Engineer: The target is a bacterial HicA family toxin from a type II toxin-antitoxin system: MTAGYLRNVAFRDALALAAAFGFKVDRIEGSHHILKHEDVAEFLNMQDVRGEAKPYQLRQFLRLVKRYDLRLRDKS

The starting nanobody is: QLQLVESGGGLVQAGGSMRLSCAASGTISGYAMGWHRQAPGKQRELVAKIVIFVTMYDDSVKGRFTISRDNTKNTVYLQMNSLKVEDTAVYYCAAVNYLRGGKEYWGQGTQVTVSS

Predicted starting complex, target first:
């Protein structure tokens, strides 16, 4: 049901969403952008697949948001 | 440079509704879009923010205000219901490009006045 909203998400939108929660690019390995948040122990992988993000990786991001009670940054 | 133009403000009675619009000069894809407000004598504060499908609201407006976006029109809306005198402020549209160092773009503001 809600899984449909994770399909066809532009890669740059996925990166913008992660950045809005405070993730920053730690390193890039090929098409993989490895992201780090200072309050999150796990690294987050976002892969650019022909300009789109993978739904699985967006689900992993959302799990981290819930697990660590991450909030959108208050400032623009 | 992304330009933002707010519209829809004005005078409304308490308990009423109003819809603000923010038209962007280009694509809003890749931006976090938001509404801020500044009441007389107060600091500007975040009211609502939207990043693709994720929304955030200040507690004072939760349940009364709804932020939305129309990517085909590059426009962001703020639907304000059950308005209170305390909602009186200049409302600003903002866009943040987190992929370019968090550069901010602001509109000129639109006045919302809620009368009792």
């Amino acid at each position: 049901m809600t899984a449909g909203y994770l399909r066809n998400v532009a890669f740059r939108d996925a990166l913008a969403l992660a950045a809005a929660f405070g993730f920053k690019v730690d390193r890039i390995e090929g098409s993989h952008h490895i992201l780090k948040h200072e309050d999150v122990a796990e690294f987050l992988n976002m892969q650019d697949v022909r300009g789109e993000a993978k739904p699985y990786q967006l689900r992993q991001f959302l799990r981290l948001v819930k697990r660590y009670d991450l909030r959108l940054r208050d400032k623009s | 440079q992304l330009q933002l133009v707010e519209s829809g403000g004005g005078l409304v009675q308490a308990g009423g509704s109003m819809r603000l619009s923010c038209a962007a000069s280009g694509t809003i894809s890749g931006y976090a879009m938001g509404w801020h407000r500044q009441a007389p004598g107060k600091q500007r504060e975040l009211v609502a923010k939207i990043v693709i499908f994720v929304t955030m609201y200040d507690d004072s407006v939760k349940g009364r205000f709804t932020i939305s976006r129309d990517n085909t029109k590059n426009t962001v809306y703020l639907q304000m219901n059950s308005l209170k005198v305390e909602d009186t402020a200049v409302y600003y549209c903002a866009a943040v490009n987190y992929l370019r160092g968090g550069k901010e773009y602001w509109g000129q503001g639109t006045q919302v006045t809620v009368s009792s």

How does it sit?

Analyst: Every structure and outcome here is computed, and none is measured in an assay. Numbering is sequential along each chain, with no antibody scheme.

The binder's CDR2 gathers Val51, Ile52, Phe53 and Val54 around target Leu17, while Met56 lies against target Leu72 and Asp74. In CDR1, Ser29 and the Gly30 backbone hydrogen-bond to target Asp13. In CDR3, Tyr98 covers target Ala19 and Ala20, and Leu99 meets Arg12, Leu15 and Ala16 of the same target helix.

Engineer: What does p.Gly30Ile/p.Ile52Arg/p.Met56Asn/p.Tyr98Asp do?

Analyst: It underperforms the starting design in silico, so that remains the parent sequence. No reliable pose emerges, leaving the new contacts unknown. Charges replace side chains that lay against target Leu17, Ala19 and Ala20, plausibly a poor match for that nonpolar surface.

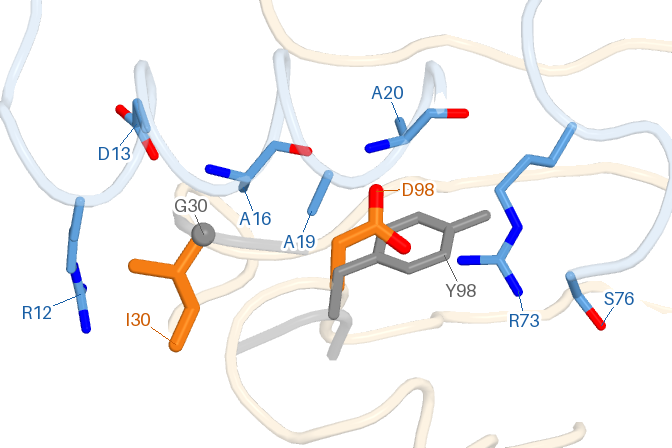
Binder p.Tyr98Asp/p.Gly30Ile overlaid on the parent pose, with old side chains gray, new ones orange and target residues, including Asp13 and Ala19, blue. These views use one predicted model apiece and draw its polar contacts as dashes; a bond that most other predictions lack is treated as absent in the text.

Engineer: And p.Val96Ile/p.Tyr98Leu, both in CDR3?

Analyst: The pair is predicted to weaken binding. In the parent sequence, Val96 touches target Ser76 and Tyr98 hydrogen-bonds to the backbone of target Lys75. Leucine has neither ring nor hydroxyl, which may matter, though the variant cannot be placed confidently.

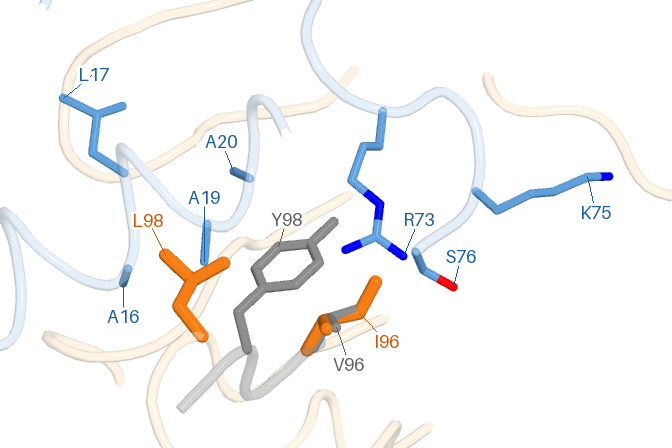
Binder p.Tyr98Leu/p.Val96Ile on the parent pose, with target Ala19, Lys75 and Ser76.

Engineer: What about p.Ser29Trp/p.Met56Tyr?

Analyst: This step underperforms in silico. Rings replace both the small hydrogen-bonding partner of target Asp13 and the flexible chain beside target Leu72. Crowding is possible, but the pose is too uncertain to show it.

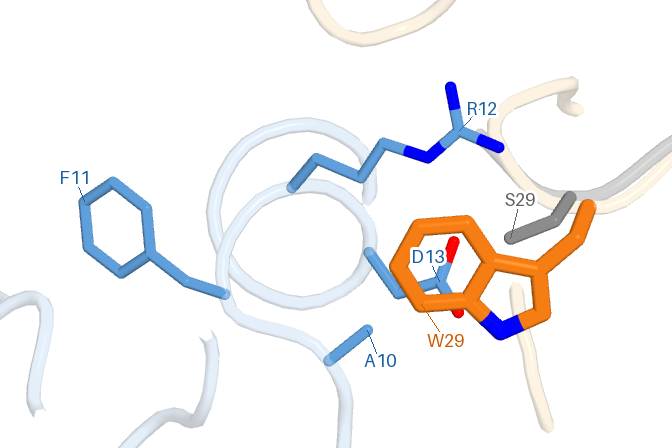
Binder p.Ser29Trp on the parent pose, with target Arg12 and Asp13.

Engineer: How does p.Gly30Glu/p.Ile52Ala/p.Tyr98Arg/p.Leu99Phe fare?

Analyst: Weaker binding is predicted, with no dependable pose. Glutamate could repel target Asp13, and arginine may suit the target alanines less than tyrosine does. No single substitution can be blamed.

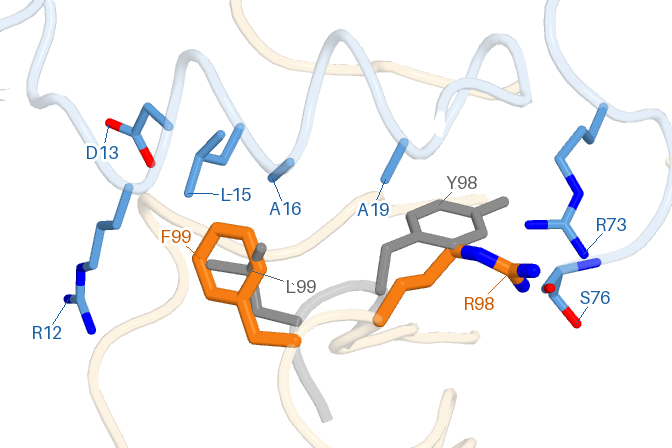
Binder p.Tyr98Arg/p.Leu99Phe on the parent pose, with target Leu15, Ala19 and Arg73.

Engineer: And p.Lys49Arg/p.Leu99Tyr?

Analyst: It underperforms the parent sequence in silico. Binder Lys49 normally hydrogen-bonds to the target backbone at Arg73 and Lys75, while Leu99 rests on the helix. The larger replacements may fit neither site, though their contacts are unresolved.

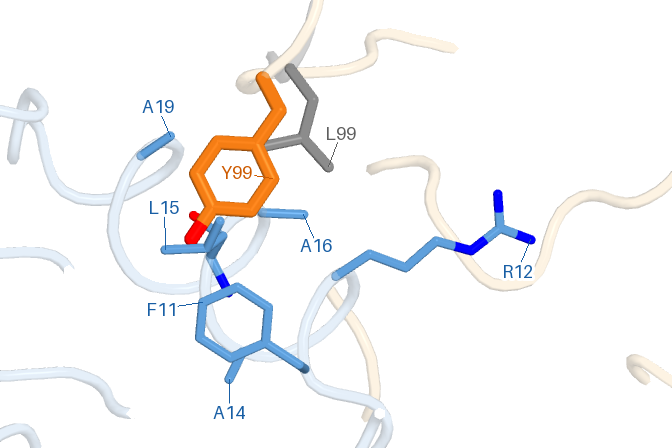
Binder p.Leu99Tyr on the parent pose, with target Arg12, Leu15 and Ala16.

Engineer: What happens with p.Ile52Ala/p.Val54Leu in CDR2?

Analyst: It is predicted to strengthen binding greatly and becomes the parent sequence. Ala52 still touches target Asp13 and Leu17, while Leu54 keeps target Leu17 and Phe21 but loses Leu72. Binder Val51 gains target Ala16, Ser29 adds a backbone hydrogen bond with target Arg12, and target Ser76 trades binder Glu104 for His36. Less bulk at 52 may let the loop settle against the helix, but the two substitutions are not tested separately.

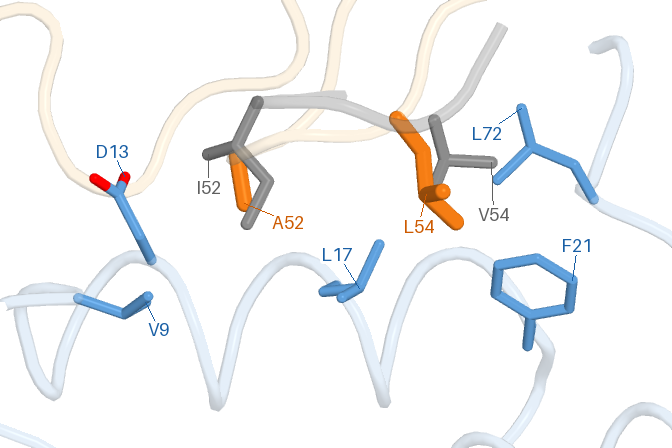
Binder p.Ile52Ala/p.Val54Leu with target Asp13, Leu17 and Phe21.

Engineer: From there, what does p.Val51Ile/p.Tyr98Leu give?

Analyst: It underperforms by a wide margin in silico and has no trustworthy pose. Binder Val51 sits against target Ala16, Leu17 and Ala20, sharing Ala20 with Tyr98. Alanines let a partner approach closely, so this patch may tolerate little reshaping.

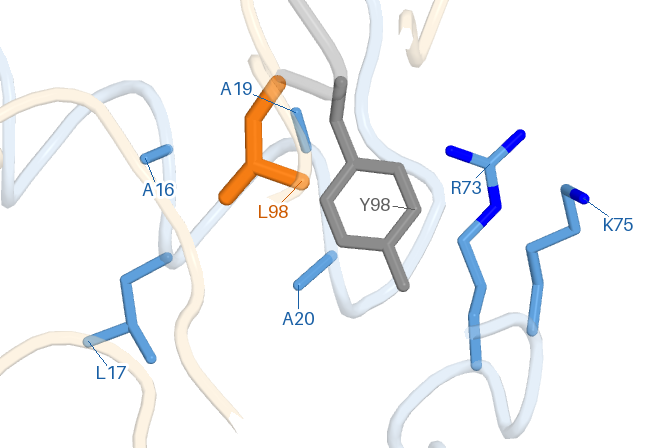
Binder p.Tyr98Leu on the parent pose, with target Ala19, Ala20 and Lys75.

Engineer: And p.Ser29Thr/p.Tyr31Phe/p.Val51Ile/p.Gly102Asn?

Analyst: This step is predicted to weaken binding sharply. The binder shifts, and Ile51 keeps target Leu17 but loses Ala16 and Ala20. Thr29 gives up serine's hydrogen bonds, while Phe31 and Asn102, at previously marginal positions, make no lasting contact. Binder Tyr98 also leaves target Ala19, and Lys49 loses its bond to target Arg73. The extra carbon at 51 may push the helix away.

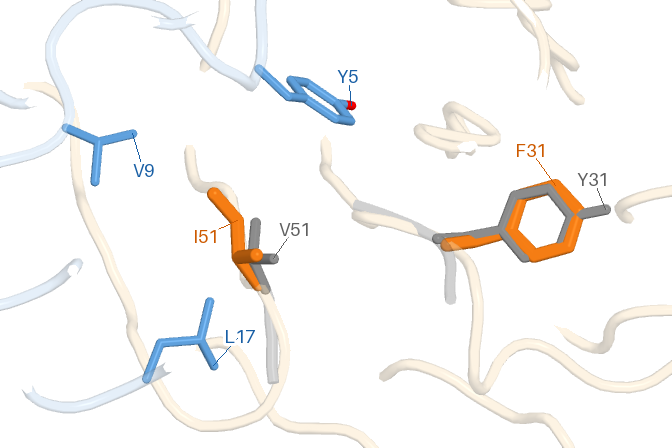
Binder p.Val51Ile/p.Tyr31Phe, the old binder overlaid on the new pose, with target Tyr5, Val9 and Leu17.

Engineer: What about p.Ser29Thr/p.Tyr98Leu?

Analyst: In silico it underperforms heavily, with its placement uncertain. Both substitutions alter hydrogen-bonding residues, one facing target Asp13 and the other target Lys75. Leu98 has now fared poorly with different companions, which suggests the tyrosine matters.

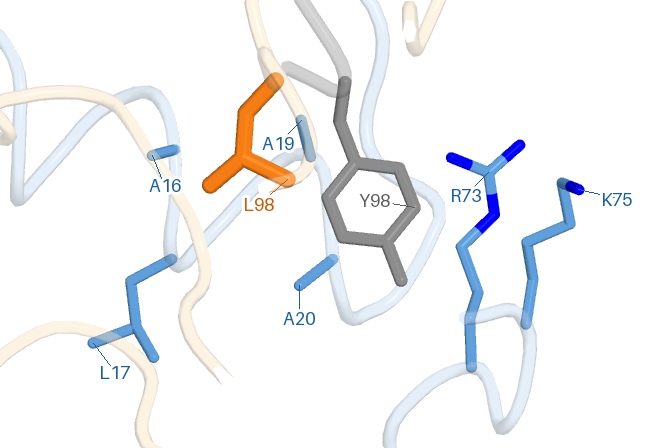
Binder p.Tyr98Leu on the parent pose, with target Ala19, Arg73 and Lys75.

Engineer: How about p.Ser29His/p.Gly30Tyr/p.Leu54Met/p.Tyr98Gln?

Analyst: Much weaker binding is predicted. Without a credible pose, I can only infer that the CDR1 rings crowd target Asp13, or that polar glutamine covers target Ala19 and Ala20 poorly.

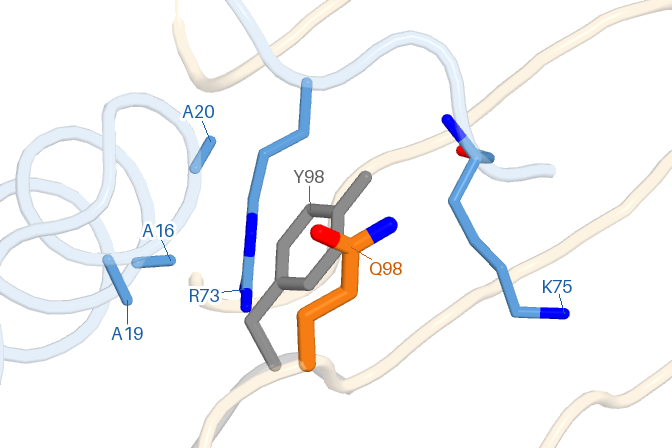
Binder p.Tyr98Gln on the parent pose, with target Ala19 and Ala20.

Engineer: And p.Val51Lys/p.Phe53Val/p.Leu99Trp/p.Glu104Tyr?

Analyst: It greatly underperforms in silico, and its contacts are unresolved. In the parent sequence, Phe53 nestles among target Tyr5, Leu6, Val9, Leu17 and Leu62, a space valine would probably underfill. Lysine brings charge to a nonpolar patch, and replacing Glu104 removes a salt bridge with target Lys75.

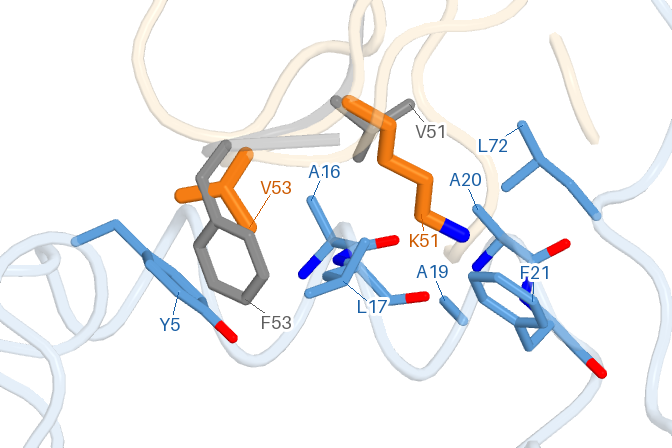
Binder p.Val51Lys/p.Phe53Val on the parent pose, with target Tyr5, Ala16 and Leu17.

Engineer: What does p.Gly30Leu/p.Val51Leu/p.Met56Tyr/p.Val96Tyr do?

Analyst: It is predicted to weaken binding substantially. Every substitution adds bulk at an existing contact, facing target Asp13, Leu17, Leu72 and Ser76 respectively. There may be too little room, though no firm pose confirms that.

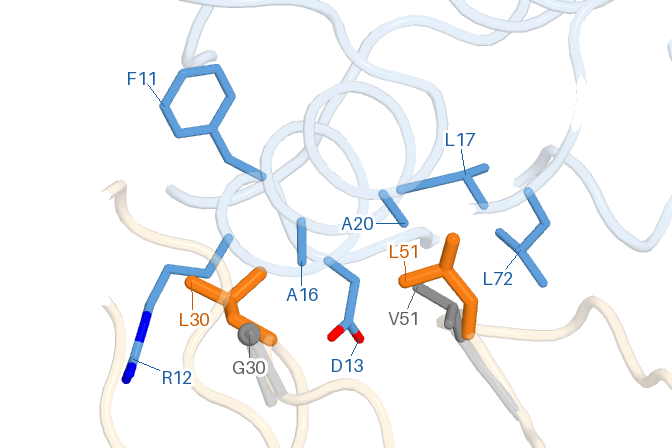
Binder p.Val51Leu/p.Gly30Leu on the parent pose, with target Asp13, Ala16 and Leu17.

Engineer: And p.Ser29Lys/p.Gly30Tyr/p.Val51Leu/p.Leu54Met?

Analyst: This step underperforms severely in silico. Lysine could in principle pair with target Asp13, but no reliable arrangement supports it. Enlarging binder Gly30 and Val51 may again obstruct the approach to the helix.

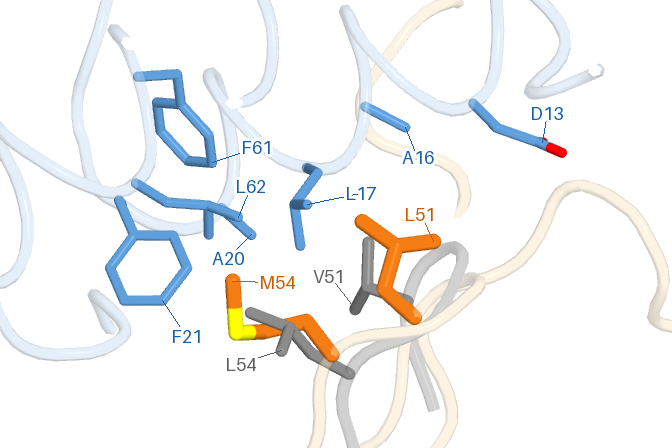
Binder p.Val51Leu/p.Leu54Met with target Leu17, Ala20 and Phe21.

Engineer: How does p.Val51Ala/p.Ala52Leu/p.Tyr98Trp/p.Leu99Tyr compare?

Analyst: Predicted binding weakens greatly, and the pose is in doubt. Alanine may leave a gap where binder Val51 met target Ala16 and Ala20, while the other substitutions enlarge residues facing that same helix. Their effects cannot be separated.

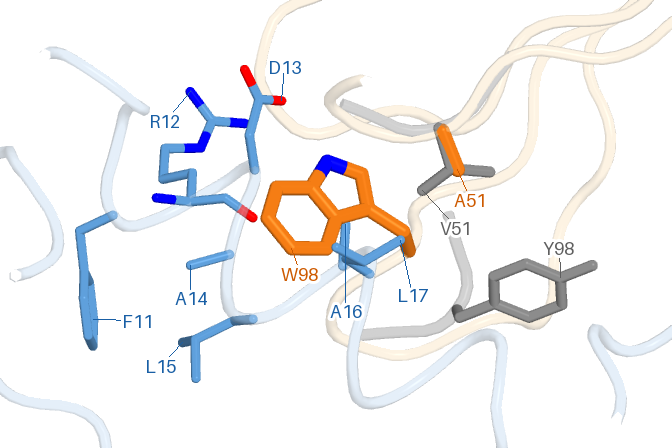
Binder p.Tyr98Trp/p.Val51Ala on the parent pose, with target Leu15, Ala16 and Leu17.

Engineer: What about p.Ser29Thr/p.Tyr31Phe/p.Leu54Tyr/p.Val96Ile?

Analyst: It outperforms the parent sequence in silico and takes its place. Tyr54 keeps target Leu17 and Phe21 and also reaches Leu72, so its ring plausibly spans that hydrophobic patch better. Elsewhere contacts thin out: Thr29 loses serine's hydrogen bonds, Phe31 only grazes the target, and binder Ile96, His36 and Trp106 no longer hold target Ser76. Tyr54 is the likeliest contributor, though it is not isolated. Thr29 and Phe31 also appeared in the variant that shifted, which points suspicion there toward Ile51 or Asn102.

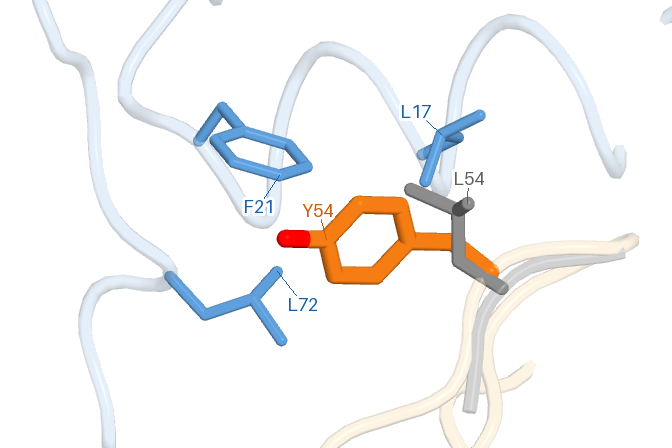
Binder p.Leu54Tyr with target Leu17, Phe21 and Leu72.

Engineer: And p.Thr29Trp/p.Ala52Asn?

Analyst: That pair is predicted to weaken binding sharply, and no convincing pose forms. Binder Thr29 only brushes target Ala10, Arg12 and Asp13, yet tryptophan may still be too large there. Asparagine would put a polar amide where alanine meets target Leu17.

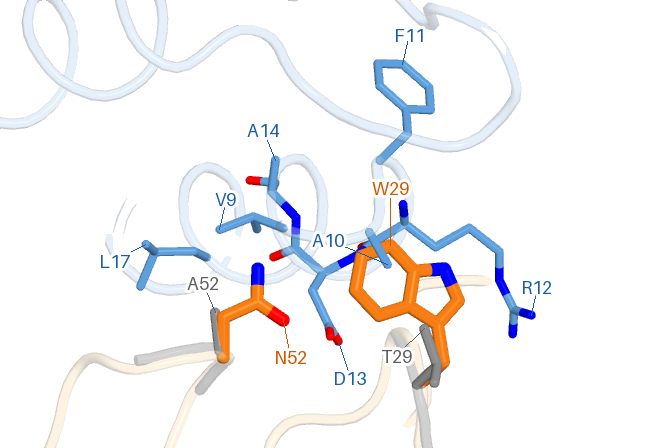
Binder p.Ala52Asn/p.Thr29Trp on the parent pose, with target Ala10, Asp13 and Leu17.

Engineer: Which design comes out best overall?

Analyst: The one carrying p.Ser29Thr/p.Tyr31Phe/p.Ile52Ala/p.Val54Tyr/p.Val96Ile, which far outperforms the start in silico and has a confidently modelled interface.

Its sequence is: QLQLVESGGGLVQAGGSMRLSCAASGTITGFAMGWHRQAPGKQRELVAKIVAFYTMYDDSVKGRFTISRDNTKNTVYLQMNSLKVEDTAVYYCAAINYLRGGKEYWGQGTQVTVSS

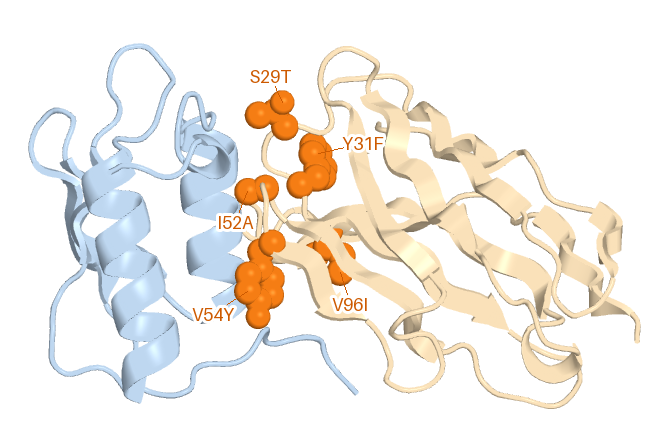
The whole final complex, target pale blue and binder pale orange, with side chains that differ from the start as orange spheres.

Engineer: So what does this target want from a binder?

Analyst: The predictions favor a close, largely nonpolar fit around target Leu17. In the binder's CDR2, that means valine at 51 against the helix, a small residue at 52, phenylalanine at 53 in the hydrophobic cluster, and tyrosine at 54 reaching target Phe21 and Leu72, with Met56 alongside. In CDR3, they favor keeping Tyr98 over target Ala19 and Ala20, and Leu99 on target Leu15.

Target Asp13 is the polar anchor. In the final model it accepts hydrogen bonds from the binder's Gly30 backbone and framework Asn71, and forms a salt bridge with framework Arg69.

The predictions disfavor bulk at binder positions 29 and 30, charge against the nonpolar face, rings at 99, and replacement of Val51 or Tyr98. Every step combines substitutions, so these preferences for individual positions remain inferences.